Side-chain substitutions in a minibinder against an Orbilia ellipsospora WSC domain-containing protein

The target was a WSC domain-containing protein from Orbilia ellipsospora, possibly a single domain of it, and the binder was a 66-residue minibinder. All structures and changes in binding described here were predicted by computer, and none was measured.

Target sequence: MKFLVTFALLLTAASAAPAAEPEPEAAPAGLEARQTCYWTWTHIGCFPNGPGGAIASTTSYASGGGSWSWCTSWCQTNAPSSTYAGINSQNYMGTSSSTCVCGTGPSNSVPWAVPASGCYLPCAYSSKTVQQCADGSCQCGGPRAYSIFQKSQVCY

Starting binder: GIEEEARDHREFNRTNREFRRLRKELKRLNRLADADPGNRELNEQFDEVYLQRQALFQQLRRLRRQ

This is the structural model for those sequences.
Amino acid sequence: MKFLVTFALLLTAASAAPAAEPEPEAAPAGLEARQTCYWTWTHIGCFPNGPGGAIASTTSYASGGGSWSWCTSWCQTNAPSSTYAGINSQNYMGTSSSTCVCGTGPSNSVPWAVPASGCYLPCAYSSKTVQQCADGSCQCGGPRAYSIFQKSQVCY
Amino acid sequence: GIEEEARDHREFNRTNREFRRLRKELKRLNRLADADPGNRELNEQFDEVYLQRQALFQQLRRLRRQ
């Protein structure tokens, strides 16, 4: 169907405003295609703690969880208006916890991302060592830094 | 034997003392870094000592298992 120009142009905020503005069509929108949307989380970096924290406008937080996917899922469920999640593990000597924060963006008081080496902590309950997480692959922050994730809505 | 156990106990105690010393140093460095945000050298010093303390923590776990 040549005139089925993208249900995507219709209303998804994430994809609704490409710089191109070709107006489609009067094609029948009555066909049964429903927009199916889901959330994805993208790691955006390792951010140092700053005064007031690594994420601005923090409205919710949790402690005691596990991995970065626990944190992003927790924020999605418990703070659905937050578009950012940050995690910092405190995996230390018989005590395992992570701090998960949800908010509206990286703090303006932390204008630079720490290289991946700053986010070298293993996640809570992980058996990995700091050496195994040194490349930043564990994505559970550092002792003075958060691994931060941004969610986006994908529709099709 | 008994001598081996006594040697392991001494090694644990030395390692534990150094671990505690590094914990105190981390508290000091943390306060300094909080008071001077963006001081890259203080944050690097903190990370270095943190990694040393974590290595000693793993050693203490091994020695306790023995």

The starting design presented two helices to a site made mostly of loops. From the first helix, N30 hydrogen-bonded to target R144, D34 formed a salt bridge with it, and F19 lay against target M93. The second helix made most of the contacts: R40 met target W112, N43 and F46 met target R144, and D47, Y50 and L51 gathered around target Y120. Further along, R53, Q54 and F57 reached target Y92, V130 and M93, respectively.

Variant 1. D47K/R64K changed an aspartate that hydrogen-bonded to target Y120 and an arginine away from the interface. It ranked higher than the start and became the current lead. K47 lay along target S117 and Y120 and hydrogen-bonded to the backbone of target A134, while K64 stayed clear. Lysine probably mattered more, since its carbon chain can cover a ring while its amine reaches a backbone carbonyl.

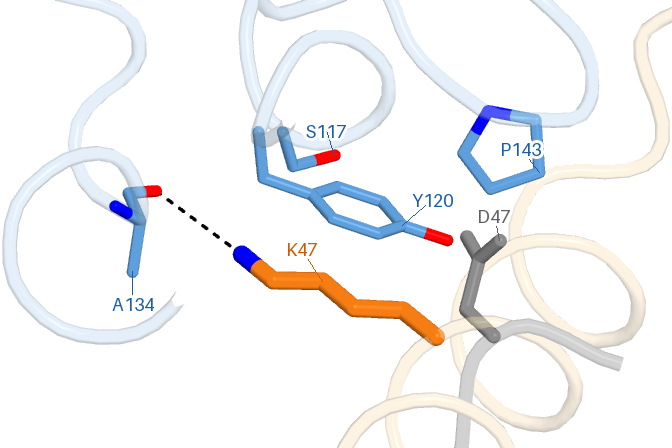
D47K near target S117, Y120 and A134, with the old side chain gray, the new one orange and target residues blue. Throughout, dashed lines are the polar contacts of just the one model drawn; a bond that most other predictions lack is treated as absent in the text.

Variant 2. D34Y/L51H replaced the aspartate paired with target R144 and the leucine touching target V130. The design scored far below the current lead, and the binder could not be placed reliably. Losing a salt bridge and putting a polar ring against valine were both plausible costs.

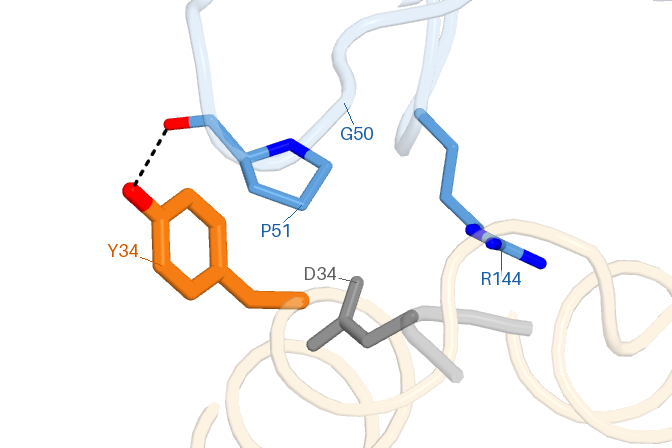
D34Y beside target G50, P51 and R144.

Variant 3. F19Q/N30E/F57K altered both phenylalanines on target M93 and an asparagine hydrogen-bonded to target R144. This combination ranked lower. E30 formed a salt bridge with the arginine, but Q19 and K57 made no lasting contact. Uncovering the hydrophobic methionine may have cost more than the charge pair returned.

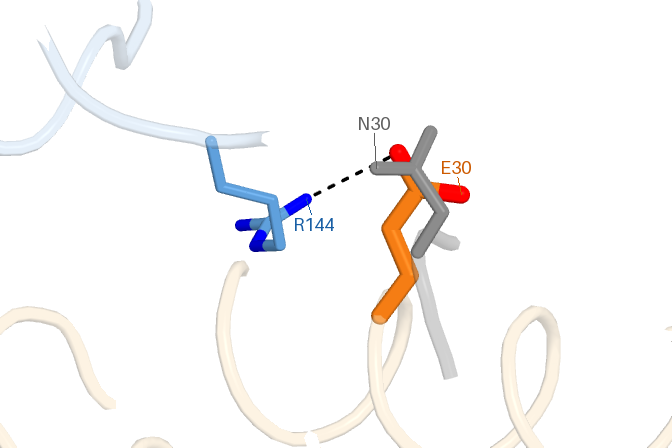
N30E with target R144.

Variant 4. R53Q/Q54I exchanged an arginine that grazed target Y92 and a glutamine hydrogen-bonded to that residue's backbone. The pair scored above the current lead and took its place. Q53 rested against target M93, I54 fitted against target Y92 and V130, and K47 gained a bond to the backbone of target A116. Isoleucine plausibly suited its nonpolar neighbors, though neither substitution was tested alone.

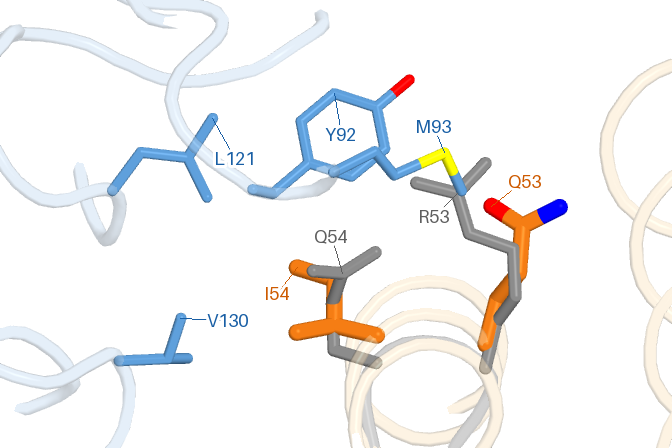
R53Q and Q54I among target Y92, M93, L121 and V130.

Variant 5. F12Y/N30D/R40S changed a phenylalanine outside the interface, the asparagine bonded to target R144 and an arginine brushing target W112. The result ranked lower. D30 made a salt bridge with R144, but Y12 and S40 held no contact. N43 lost its hold on target W112 and S117, and K47 its bond to target A116, suggesting that this end of the second helix had loosened.

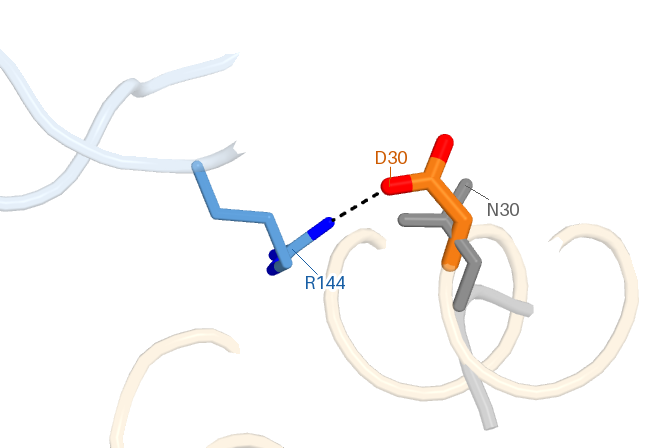
N30D next to target R144.

Variant 6. N30D/R40S made the same changes facing target R144 and W112, but kept F12. It scored far below the current lead. The same contacts were gained and lost as in variant 5, so they did not explain the larger drop.

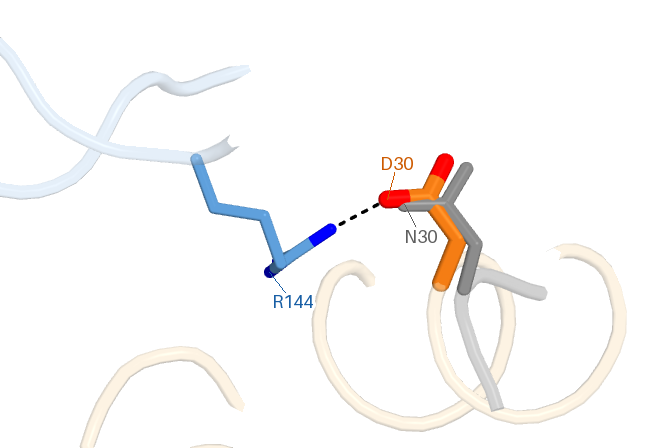
Target R144 and the N30D substitution.

Variant 7. K47L/Q58L replaced the lysine that covered target Y120 and bonded to the backbone of target A116, plus a glutamine with no partner. The variant ranked far lower and had no dependable binding position. Leucine has no side-chain hydrogen-bond donor, which made the loss of K47 the likelier cause.

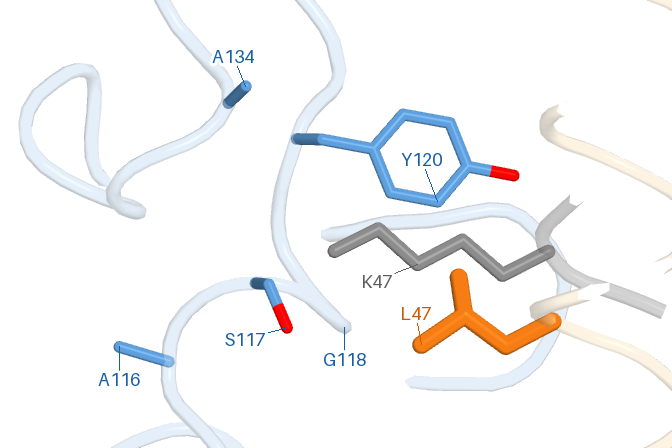
K47L near target A116, S117, Y120 and A134.

Variant 8. Y50I/I54M changed the tyrosine nestled among target Y92, Y120, L121 and P143, and the isoleucine on target Y92 and V130. Together they scored below the current lead. I50 no longer reached L121, although M54 did, along with target P122, and L51 lost touch with Y120. The nonpolar contacts were mostly redistributed and gave no clear reason for the decline.

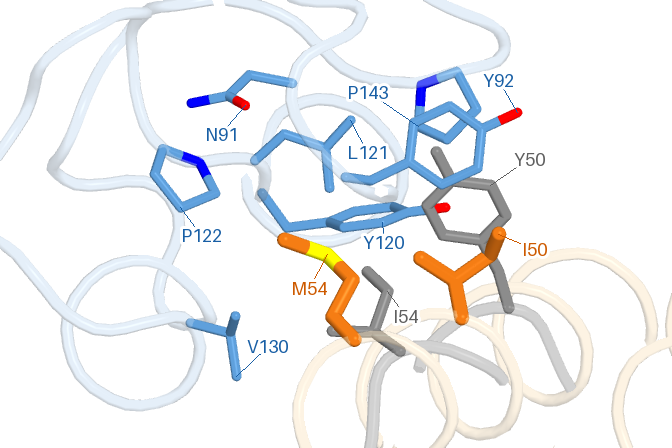
Y50I and I54M amid target Y92, Y120, L121, V130 and P143.

Variant 9. N30D/N43A/Q58E substituted the asparagine bonded to target R144, another that touched target W112 and bonded to the backbone of target S117, and the unpartnered glutamine. This design ranked higher and became the current lead. D30 formed a salt bridge with R144, A43 kept the W112 contact, E44 hydrogen-bonded to S117, and E58 stayed free. N30D had also appeared in variants 5 and 6, so the gain probably depended on its company: R40 was retained, and the small alanine may have let the helix settle.

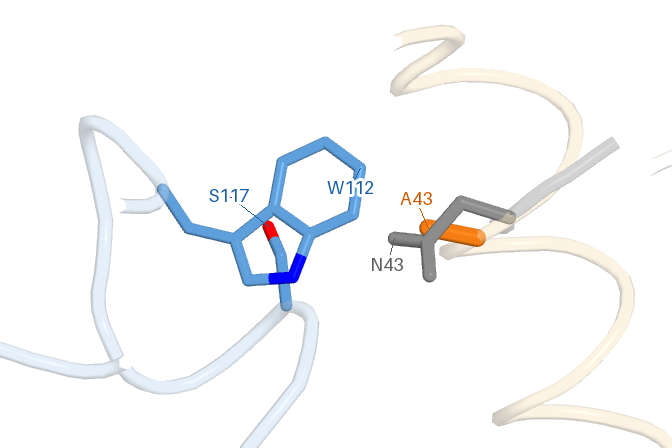
N43A beside target W112 and S117.

Variant 10. A43E/Y50D put acids in place of the alanine on target W112 and the tyrosine on target Y92, L121 and P143. It ranked lower. E43 made a salt bridge with target R144 and D50 hydrogen-bonded to target Y120, but the tyrosine's contacts vanished and L51 left target V130. Drawing charged groups out of water may have cost more than the new bonds repaid.

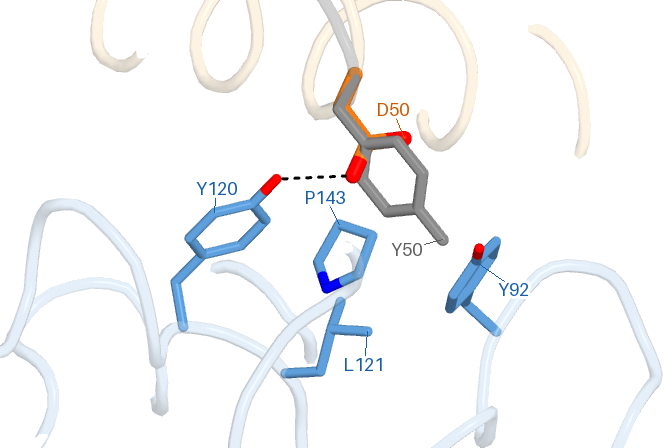
Y50D with target Y92, Y120, L121 and P143.

Variant 11. R40W/K47L/Y50F changed the arginine skimming target W112 and S117, the lysine bonded to the backbones of target A116 and A134, and the tyrosine on target Y92, L121 and P143. The score fell far below the current lead's, with no trustworthy placement. K47L, shared with variant 7, was again the main suspect.

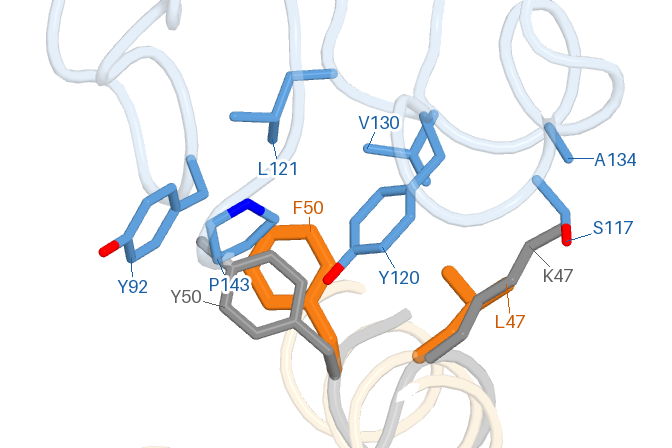
K47L and Y50F near target Y92, S117, Y120, A134 and P143.

Variant 12. G38W/Y50N/F57W replaced a loop glycine just reaching target W112, the tyrosine on target Y92, L121 and P143, and a phenylalanine on target M93. It ranked level with the current lead, which was kept. W38 met target P48 and S109, N50 hydrogen-bonded to target Y120, and W57 covered target M93 and G94. The tryptophans may have compensated for the missing tyrosine, or a neutral amide may simply have been tolerated there.

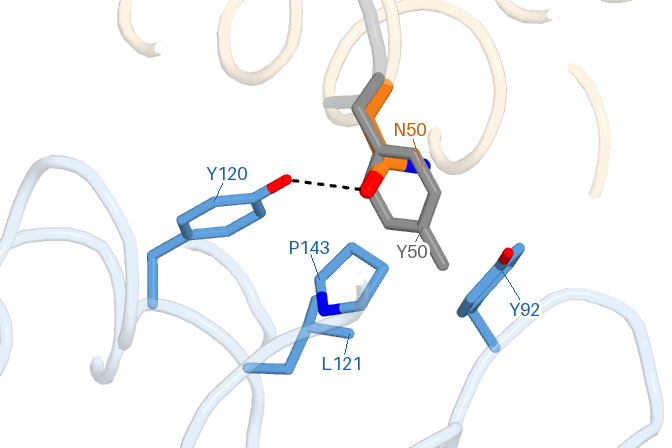
Y50N among target Y92, Y120, L121 and P143.

Variant 13. F19I/D34N/I54T altered the contacts with target M93, R144, and Y92 and V130, respectively. The ranking was essentially unchanged, and the current lead stayed. I19 lost the methionine, N34 kept a hydrogen bond to the arginine, and T54 only brushed target N91 and V130. These thinner contacts did not explain the tie, but it suggested that none of the original side chains was indispensable.

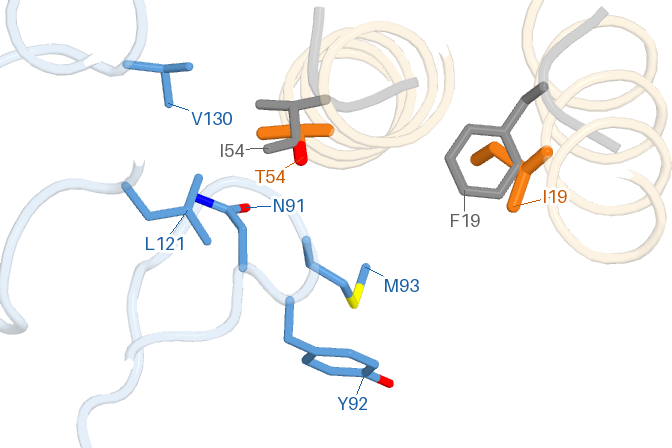
F19I and I54T near target N91, Y92, M93 and V130.

Variant 14. F19H/K47F removed a phenylalanine from target M93 and the lysine from target A116, Y120 and A134. The variant scored far lower, and its position was uncertain. Since F19 had just proved replaceable, the likelier problem was a ring at position 47 that could not bond to backbone carbonyls.

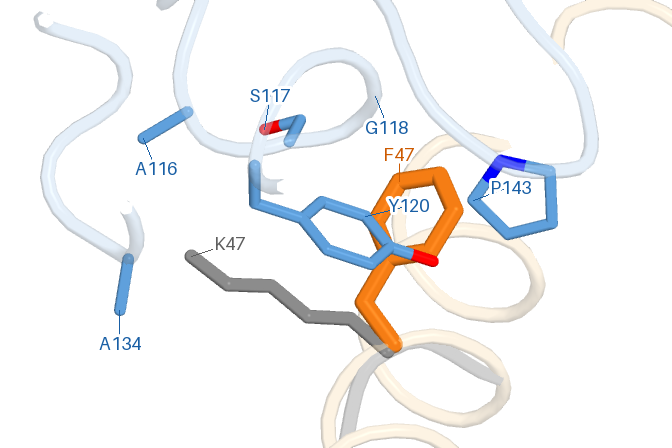
K47F overlaid on the lead's pose, near target A116, Y120 and A134.

Variant 15. K47W/Y50L changed the same backbone-bonding lysine and the tyrosine on target Y92, L121 and P143. This pair ranked far lower, without a credible docked arrangement. Tryptophan was probably too bulky and rigid to reach where the lysine's amine had.

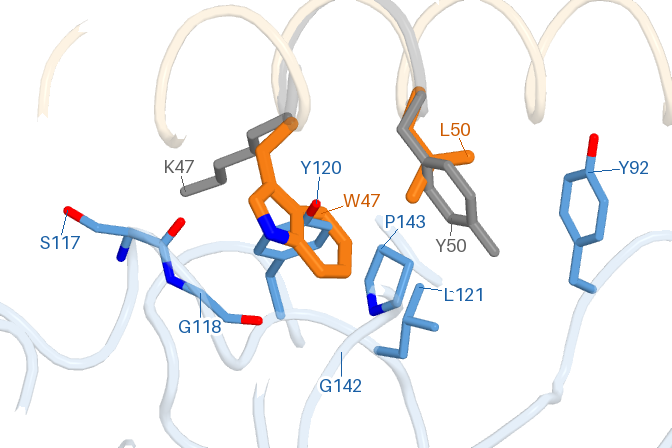
K47W and Y50L overlaid on the lead's pose, around target Y92, Y120, L121 and P143.

Variant 16. A43M/I54F enlarged the residue on target W112 and the one on target Y92 and V130. It scored far below the current lead. The binder shifted, with M43 meeting target P48, V114 and R144, and F54 meeting target M93 and V130. E44 lost target S117 and K47 its bond to target A116, so the added bulk seemingly pushed the helix off its polar anchors.

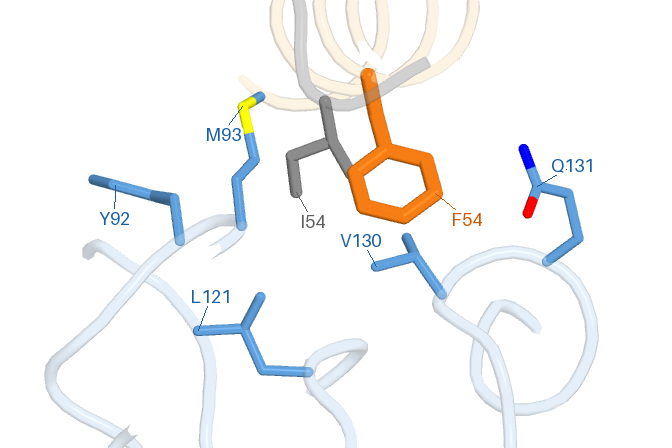
I54F beside target Y92, M93, L121 and V130.

Variant 17. P37W/Y50L/Q53V replaced a loop proline grazing target P48 and W112, the tyrosine on target Y92, L121 and P143, and a glutamine now hydrogen-bonded to Y92. The design ranked about even, leaving the current lead in place. W37 spread over target P48, G50, P51 and S109, L50 touched target Y92, Y120 and P143, and V53 skimmed target M93. Gains and losses may have canceled, and this tolerance of Y50L pointed to K47W as the trouble in variant 15.

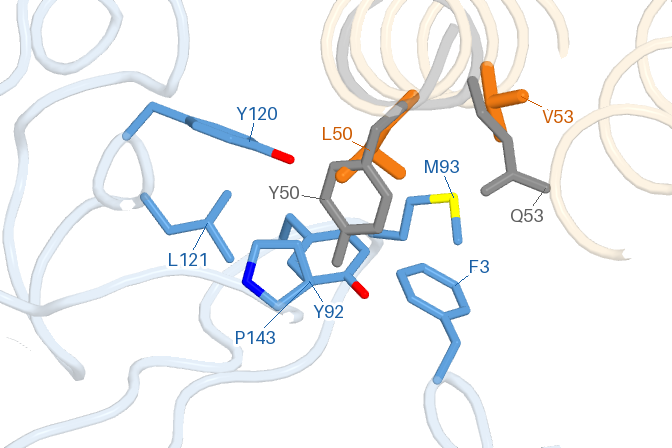
Y50L and Q53V among target Y92, M93, Y120 and P143.

Variant 18. K47M/L51V changed the lysine bonded to target A116 and A134 and the leucine on target Y120 and V130. It ranked far lower and could not be docked with confidence. Methionine resembles lysine without the amine, hinting that a long chain alone was insufficient, although the shorter valine may have contributed.

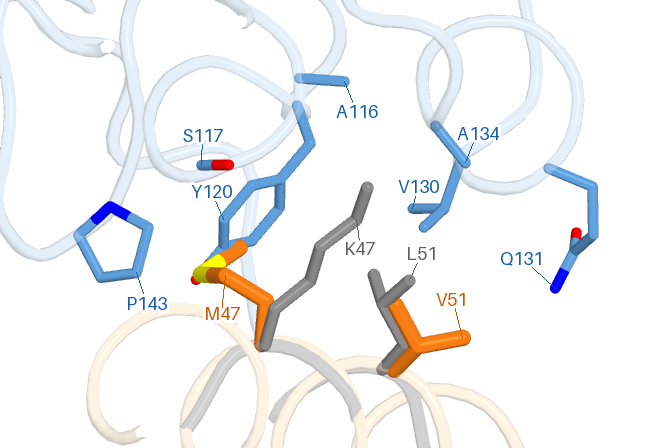
K47M and L51V overlaid on the lead's pose, near target A116, Y120, V130 and A134.

Variant 19. F19D/N39Q/L51F substituted the phenylalanine on target M93, a loop asparagine brushing target W112, and the leucine on target Y120 and V130. The variant scored far below the current lead, with no reliable placement. A charge beside the methionine or crowding at position 51 could have been responsible.

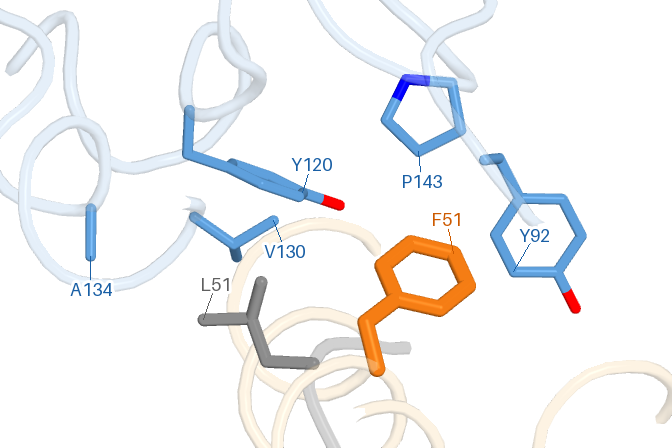
L51F overlaid on the lead's pose, beside target Y92, Y120 and V130.

The best design was variant 9, which carried N30D/N43A/D47K/R53Q/Q54I/Q58E/R64K. It ranked far higher than the start, and its interface was predicted with confidence.

Final binder: GIEEEARDHREFNRTNREFRRLRKELKRLDRLADADPGNRELAEQFKEVYLQQIALFEQLRRLKRQ

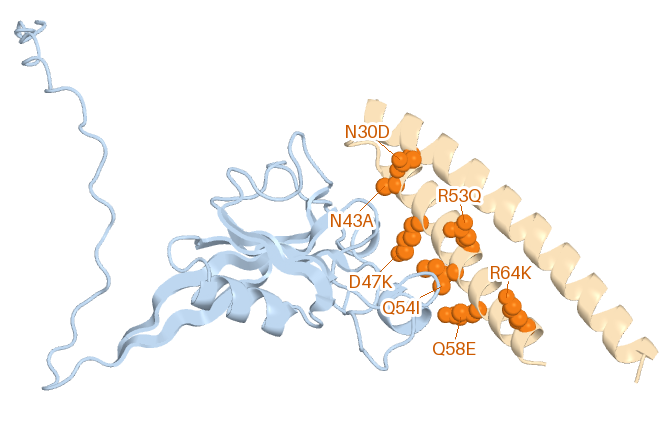
The final complex, with the target pale blue, the binder pale orange and side chains that differ from the start as orange spheres.

Against this target, the predictions favored a lysine at binder position 47, lying across target Y120 and bonding to the backbones of target A116 and A134, with leucine beside it at 51. Every variant that replaced either ranked far lower, though always alongside other substitutions. They also favored acids at 30 and 34 facing target R144, a small residue at 43 against target W112, and E44 within reach of target S117.

The remaining predicted interface was largely nonpolar: F46 on target P143, Y50 and I54 around target Y92, L121 and V130, and F19 and F57 on target M93, with Q53 adding a hydrogen bond to Y92. Positions 19, 34, 50, 54 and 57 each accepted an alternative in some combination, without improvement. The predictions argued against hydrophobic residues at 47, extra bulk at 43 and 54, shortening R40 to serine, and charges on the nonpolar patches.